Scientist: The target is the ribonucleases P/MRP subunit Pop8-like domain-containing protein from Serendipita vermifera MAFF 305830.

Target sequence: MPRSKTKPAHRDSLTRLRLTVTPPSKDELLLRQTIQQALEQTFGLSRAFTYFDFVVNETDSDEIVIQVATLDASYFTAALAAFSGHNTFSVKEQVDFLPED

Starting antibody Fv, numbered sequentially along each chain: VH: EVQLQESGPSLVKPSQTLSLTCSVTGDSVDSISWSWIRKFPGNKLEYMGYIFYDGDTNYHPSLKSRISITRDTSKNQHYLQLSSVTTEDTATYYCANSSNHYWGEGTLVTVSA VL: DIVLTQSPATLSVTPGDSVSLSCRASQSIGSVLHWYQQKSHESPRLLIKYASERLSGIPSRFSGSGSGTDFTLSINSVETEDFGMYFCQQRQVLPLTFGGGTKLEIK

The two are predicted to dock like this:
Amino acid sequence: MPRSKTKPAHRDSLTRLRLTVTPPSKDELLLRQTIQQALEQTFGLSRAFTYFDFVVNETDSDEIVIQVATLDASYFTAALAAFSGHNTFSVKEQVDFLPED
Amino acid sequence: EVQLQESGPSLVKPSQTLSLTCSVTGDSVDSISWSWIRKFPGNKLEYMGYIFYDGDTNYHPSLKSRISITRDTSKNQHYLQLSSVTTEDTATYYCANSSNHYWGEGTLVTVSA
Amino acid sequence: DIVLTQSPATLSVTPGDSVSLSCRASQSIGSVLHWYQQKSHESPRLLIKYASERLSGIPSRFSGSGSGTDFTLSINSVETEDFGMYFCQQRQVLPLTFGGGTKLEIK
Repeated sequence: MPRSKTKPAHRDSLTRLRLTVTPPSKDELLLRQTIQQALEQTFGLSRAFTYFDFVVNETDSDEIVIQVATLDASYFTAALAAFSGHNTFSVKEQVDFLPED
Repeated sequence: EVQLQESGPSLVKPSQTLSLTCSVTGDSVDSISWSWIRKFPGNKLEYMGYIFYDGDTNYHPSLKSRISITRDTSKNQHYLQLSSVTTEDTATYYCANSSNHYWGEGTLVTVSA
Repeated sequence: DIVLTQSPATLSVTPGDSVSLSCRASQSIGSVLHWYQQKSHESPRLLIKYASERLSGIPSRFSGSGSGTDFTLSINSVETEDFGMYFCQQRQVLPLTFGGGTKLEIK
């Protein structure tokens, strides 16, 4: 079936956030709960479960990479910057991209 | 490669405390944060609790008054204590890492008078 | 607690059949759902994480799909070693919860 090539909608864009985690952790369950708490603290329960994925990153790094919808990226960066809890986060890099289909 | 092994008594009397040890080898970073899961007769799995790298815990609400998860990082061991057991606590008990990718072999604990 | 409902409870098939196992969550969990296989006398084995991400070493006949509340594990051309229990697990909200399981058995 032929594919129509159309300009992607803005909400189809993804953003990767490279984060330094202090203290370092690769415990995805802890990190997920902590990121959800950060969103809840800044924006309330309706934002606590905003979708994100962990992206495979180099081993032995104290950095993690999360992938979010670009339209949601500002919620994550704002919430993580304001957050105080089990871990703290610093945004080291932010890259927008269109997903491969 | 990470290896986990549960140990402890296989038979516990009602009202006593069930105590299990999980011994971990092969991974120092992920050996700090662990979980306990049990499987009842009838193939039902239950998350019991989790200990985070900083020592904080999260417990299943139904167990919160009876459960304690602790660790000794110098021995790479995690411990489960479940107090006031009844026959309904009969299950195979597993320890598992934070992602639940690595599981111990499991140990059957029977609660019986 | 988030309840995960797996269906069917038992699925009887002949090797070579293709099957789909369902997991439905009582509220949205995004894509934070893992699938496990447990054969008799073995510990659970993680097959799929985050709804669709197959772990290294898992045969390509296993695939996962879904998001939100409805999730599917598909096995294309079941092999004899695939018989056993299959569980879904959500990891979006503590406490972690498992589905009741689907038993895949030989017809």

Colleague: All structures and effects on binding here are computed predictions, not measurements.

Scientist: What does light R91Y do in CDR-L3?

Colleague: It is predicted to destabilize the complex. The arginine only grazes target L29 and R32, yet with tyrosine no reliable binding pose emerges. A rigid ring may fit poorly where a flexible chain sat.

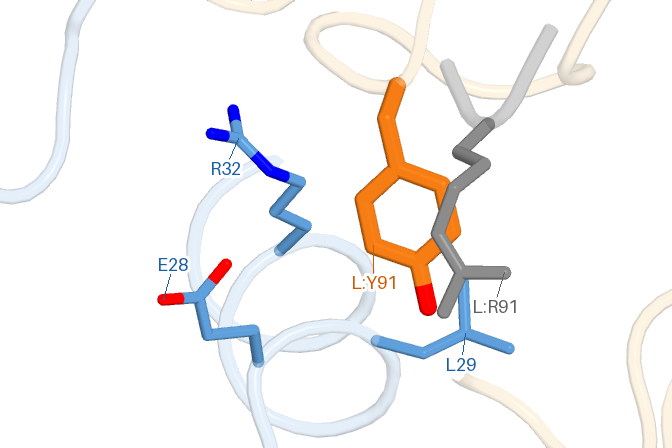
Light R91Y near target E28, L29 and R32, with the old side chain gray, the new one orange and target residues blue, as throughout. Dashes in these pictures mark polar contacts in a single prediction; the description keeps to bonds found in a majority of the models.

Scientist: And heavy Y50R, in CDR-H2?

Colleague: The modelled interface deteriorates sharply. The tyrosine hydrogen-bonds to target D27 and packs against L29, whereas the arginine candidate has no dependable pose. Arginine could pair with aspartate, but probably cannot replace the ring against leucine.

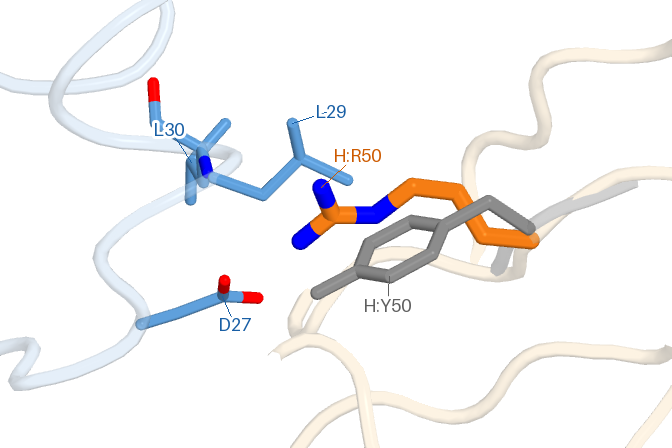
Heavy Y50R, overlaid on the earlier pose, with target D27, L29 and L30.

Scientist: How does light S31V fare in CDR-L1?

Colleague: It is predicted to be strongly deleterious. The serine just brushes target Y51, and valine leaves the placement uncertain. So faint a contact doesn't explain the loss.

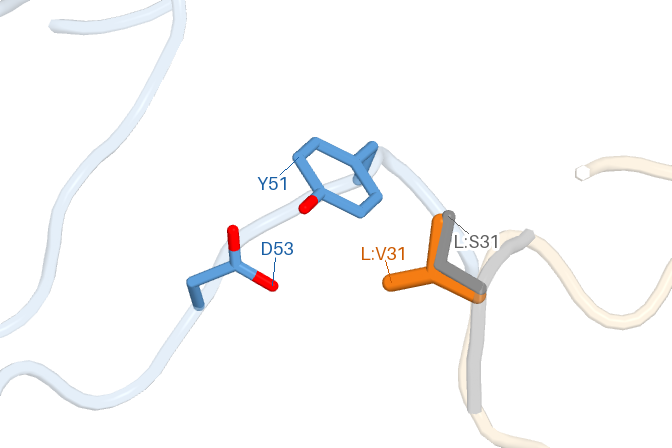
Light S31V, overlaid on the earlier pose, with target Y51 and D53.

Scientist: What about heavy D54S, in CDR-H2?

Colleague: It is predicted to be neutral, so the running best is still the starting design. A hydrogen bond to target H86 gives way to packing against it, while contacts rearrange around target R32, Q33 and Q36. The negative charge seems dispensable.

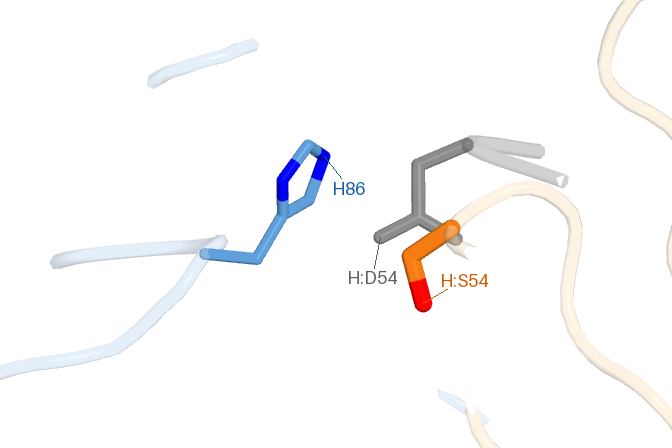
Heavy D54S beside target H86.

Scientist: Next door, what does heavy Y53F do?

Colleague: It is predicted to destabilize the complex severely. The tyrosine rests against target L30, and phenylalanine yields no trustworthy pose. Only the hydroxyl is removed, which suggests a role beyond greasy packing.

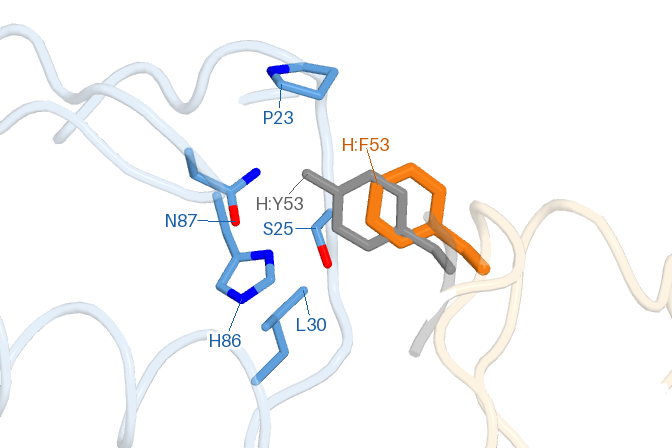
Heavy Y53F, overlaid on the earlier pose, with target P23, L30, H86 and N87.

Scientist: And heavy Y53L?

Colleague: Again the modelled interface deteriorates greatly. Leucine could in principle pack against target L30, but the candidate finds no convincing pose. Both replacements lack the hydroxyl, so hydrophobicity alone appears insufficient.

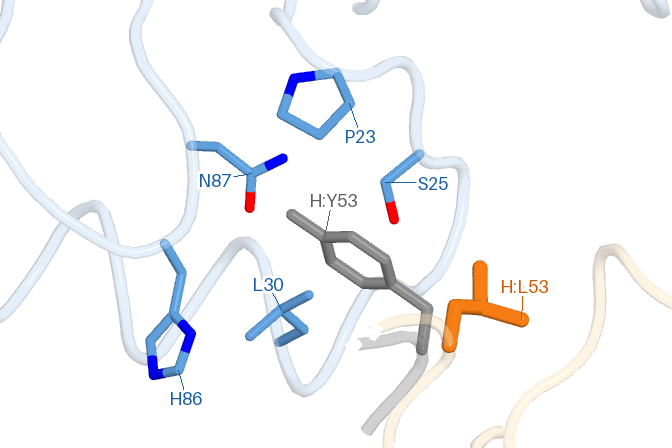
Heavy Y53L, overlaid on the earlier pose, with target P23, L30, H86 and N87.

Scientist: What comes of light Q92V, in CDR-L3?

Colleague: That edit is predicted to be highly deleterious. The glutamine's backbone hydrogen-bonds to target Q36, and with valine the pose becomes unreliable. Valine keeps those backbone atoms, so perhaps its branching disturbs the loop, or the polar side chain matters too.

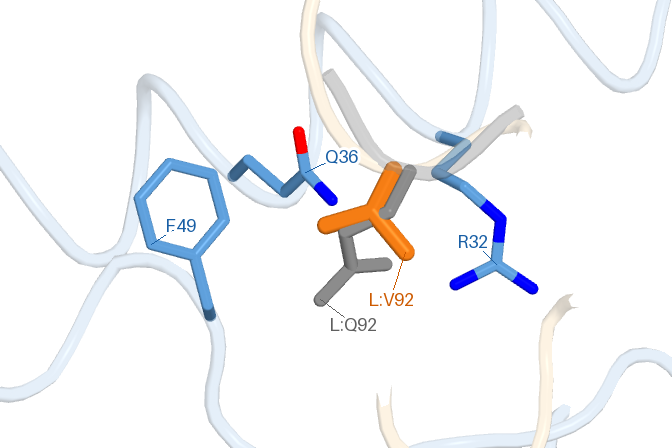
Light Q92V, overlaid on the earlier pose, with target R32, Q36 and F49.

Scientist: How about heavy S98K, in CDR-H3?

Colleague: The modelled interface deteriorates badly. The serine lightly touches target D27 and L29, while lysine gives no settled pose. Despite the nearby acid, there may be no room for so long a side chain.

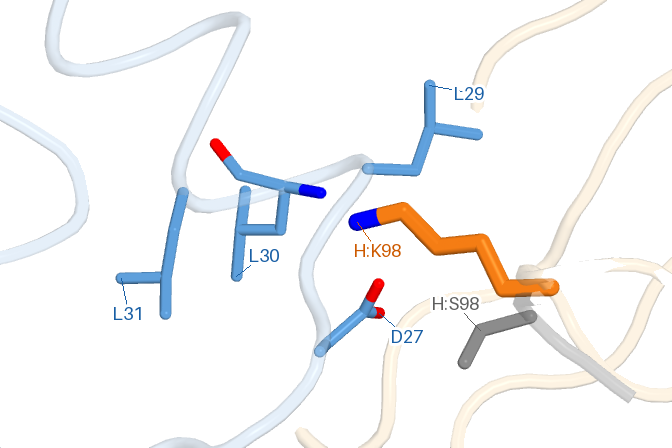
Heavy S98K, overlaid on the earlier pose, with target D27, L29 and L30.

Scientist: Back in CDR-L3, what does light R91F do?

Colleague: It is predicted to destabilize the complex greatly. As with tyrosine, no credible pose replaces the arginine's faint contacts with target L29 and R32. Both rings may crowd the site or remove a useful charge.

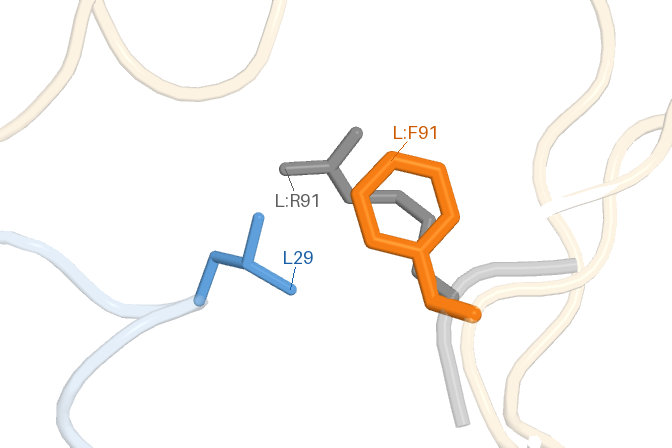
Light R91F near target L29, overlaid on the earlier pose.

Scientist: And light V93F, in the same loop?

Colleague: The modelled interface improves, and this candidate becomes the running best. Valine packs against target F49, whereas phenylalanine also reaches T50, plausibly covering more of that loop. Heavy F52 and N58 pick up target Q33, although heavy Y53 leaves target L30 and light Q92 loses its bond to target Q36.

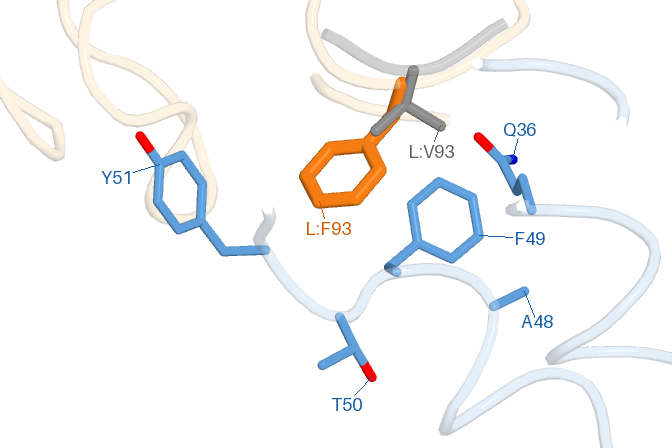
Light V93F with target Q36, F49 and T50, the old binder overlaid on the new pose.

Scientist: What happens on adding light G30Y, in CDR-L1?

Colleague: It is predicted to be beneficial and joins light V93F in the running best. Glycine hardly reaches target Y51. Tyrosine packs against target T50 and Y51 and hydrogen-bonds to the backbone of F49, so its ring and hydroxyl both seem useful.

The pose also shifts. Heavy Y53 regains target L30 and heavy S98 engages target D27 and L29, while heavy N58 releases target Q33 and light I2 leaves target F49.

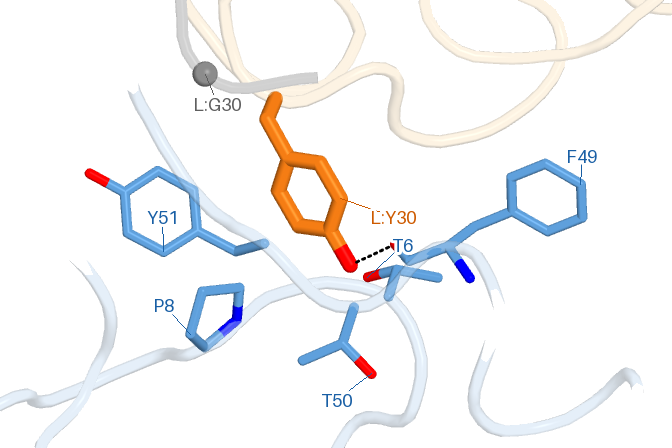
Light G30Y with target F49, T50 and Y51.

Scientist: What about light Y30P at that position?

Colleague: Proline is predicted to be severely deleterious. The tyrosine's contacts with target F49, T50 and Y51 give way to an uncertain pose. Proline lacks its reach and hydroxyl, and may also distort the loop.

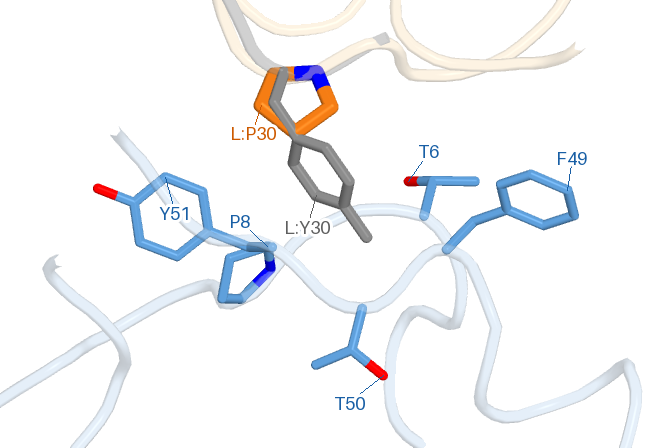
Light Y30P, overlaid on the earlier pose, with target F49, T50 and Y51.

Scientist: How does heavy S98T fare in CDR-H3?

Colleague: It is predicted to stabilize the complex, so the running best now carries it too. Like serine, threonine hydrogen-bonds to target D27 and packs against L29. Its extra methyl may fill a small space that cannot take lysine. Elsewhere, heavy Y53 gains packing on target N87, and heavy D56 loses target H86.

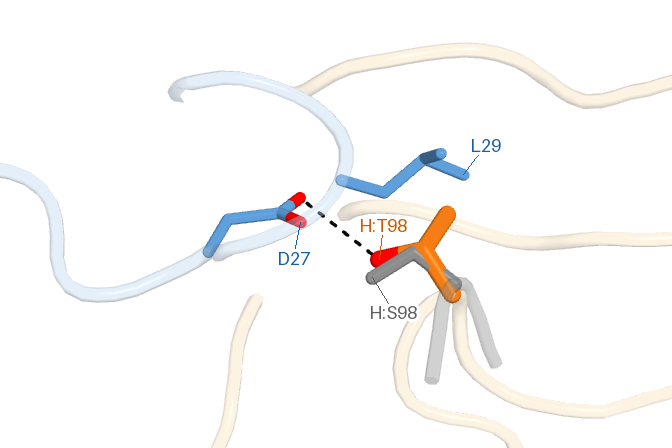
Heavy S98T with target D27 and L29.

Scientist: And light S28F, in CDR-L1?

Colleague: The modelled interface deteriorates steeply. Neither side chain makes steady contact with the target. Light Y30 loses its packing on target T50, while heavy Y53 and D56 gain bonds to target H86. Those changes don't readily explain so large a drop.

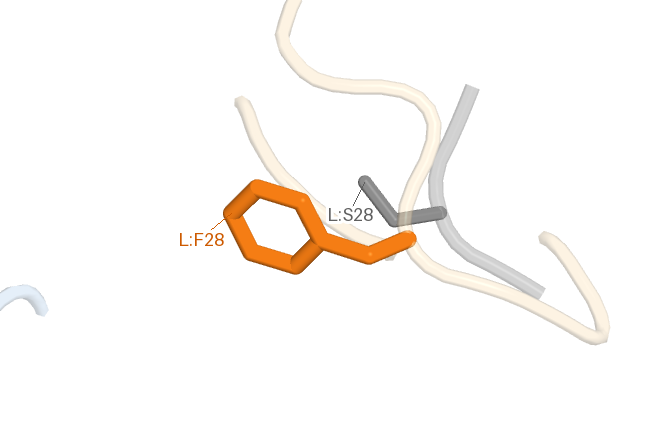
Light S28F, with no target residue close enough to draw.

Scientist: What does light L96S do in CDR-L3?

Colleague: It is predicted to destabilize the complex markedly. The leucine packs against target L29, and with serine no clear pose forms. A small polar group probably leaves a gap beside that hydrophobic residue.

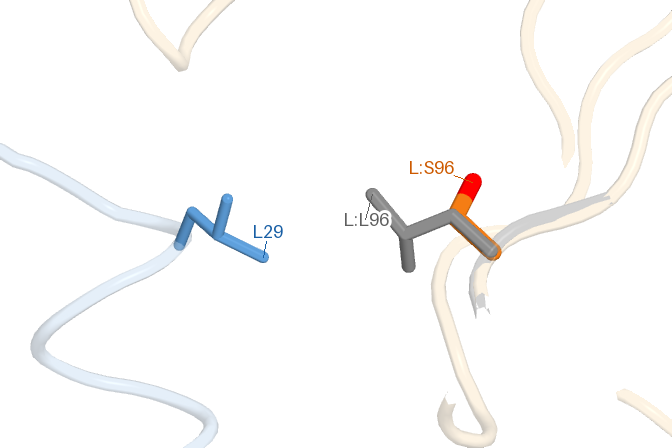
Light L96S, overlaid on the earlier pose, with target L29.

Scientist: Which design is best overall?

Colleague: The one with light G30Y/V93F and heavy S98T. Its modelled interface is confident and far better than the starting one.

Its sequence is: VH: EVQLQESGPSLVKPSQTLSLTCSVTGDSVDSISWSWIRKFPGNKLEYMGYIFYDGDTNYHPSLKSRISITRDTSKNQHYLQLSSVTTEDTATYYCANTSNHYWGEGTLVTVSA VL: DIVLTQSPATLSVTPGDSVSLSCRASQSIYSVLHWYQQKSHESPRLLIKYASERLSGIPSRFSGSGSGTDFTLSINSVETEDFGMYFCQQRQFLPLTFGGGTKLEIK

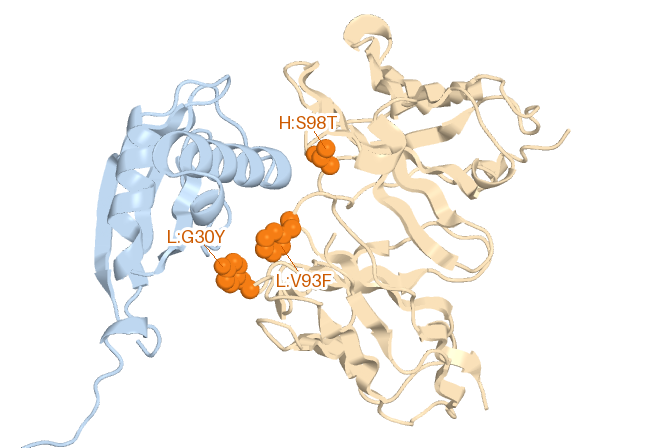
The final complex, with the target pale blue, the binder pale orange and the changed side chains as orange spheres.

Scientist: So what does this target want from a binder?

Colleague: The predictions favor hydrophobic cover for the target's helical L29 and L30, supplied by heavy Y50, F52 and Y53 and light L96. Beside it, target D27 takes hydrogen bonds from small hydroxyl side chains, heavy S33 and T98. The target's F49 to Y51 loop suits aromatics at light 30 and 93.

Polar partners complete the modelled site. Light Y50 bonds to target E28, light Q92 to target R32, Q36 and the F49 backbone, and heavy Y50 now to target Q33. Heavy Y53 bonds to target N87, which may explain the preference for tyrosine there. Heavy 54, facing target H86, tolerates aspartate or serine.

The predictions disfavor long cationic replacements at heavy 50 and 98, rings at light 28 and 91, valine at light 31 and 92, proline at light 30 and serine at light 96. Bulk appears to pay where it meets a receptive surface and leaves room for its neighbors.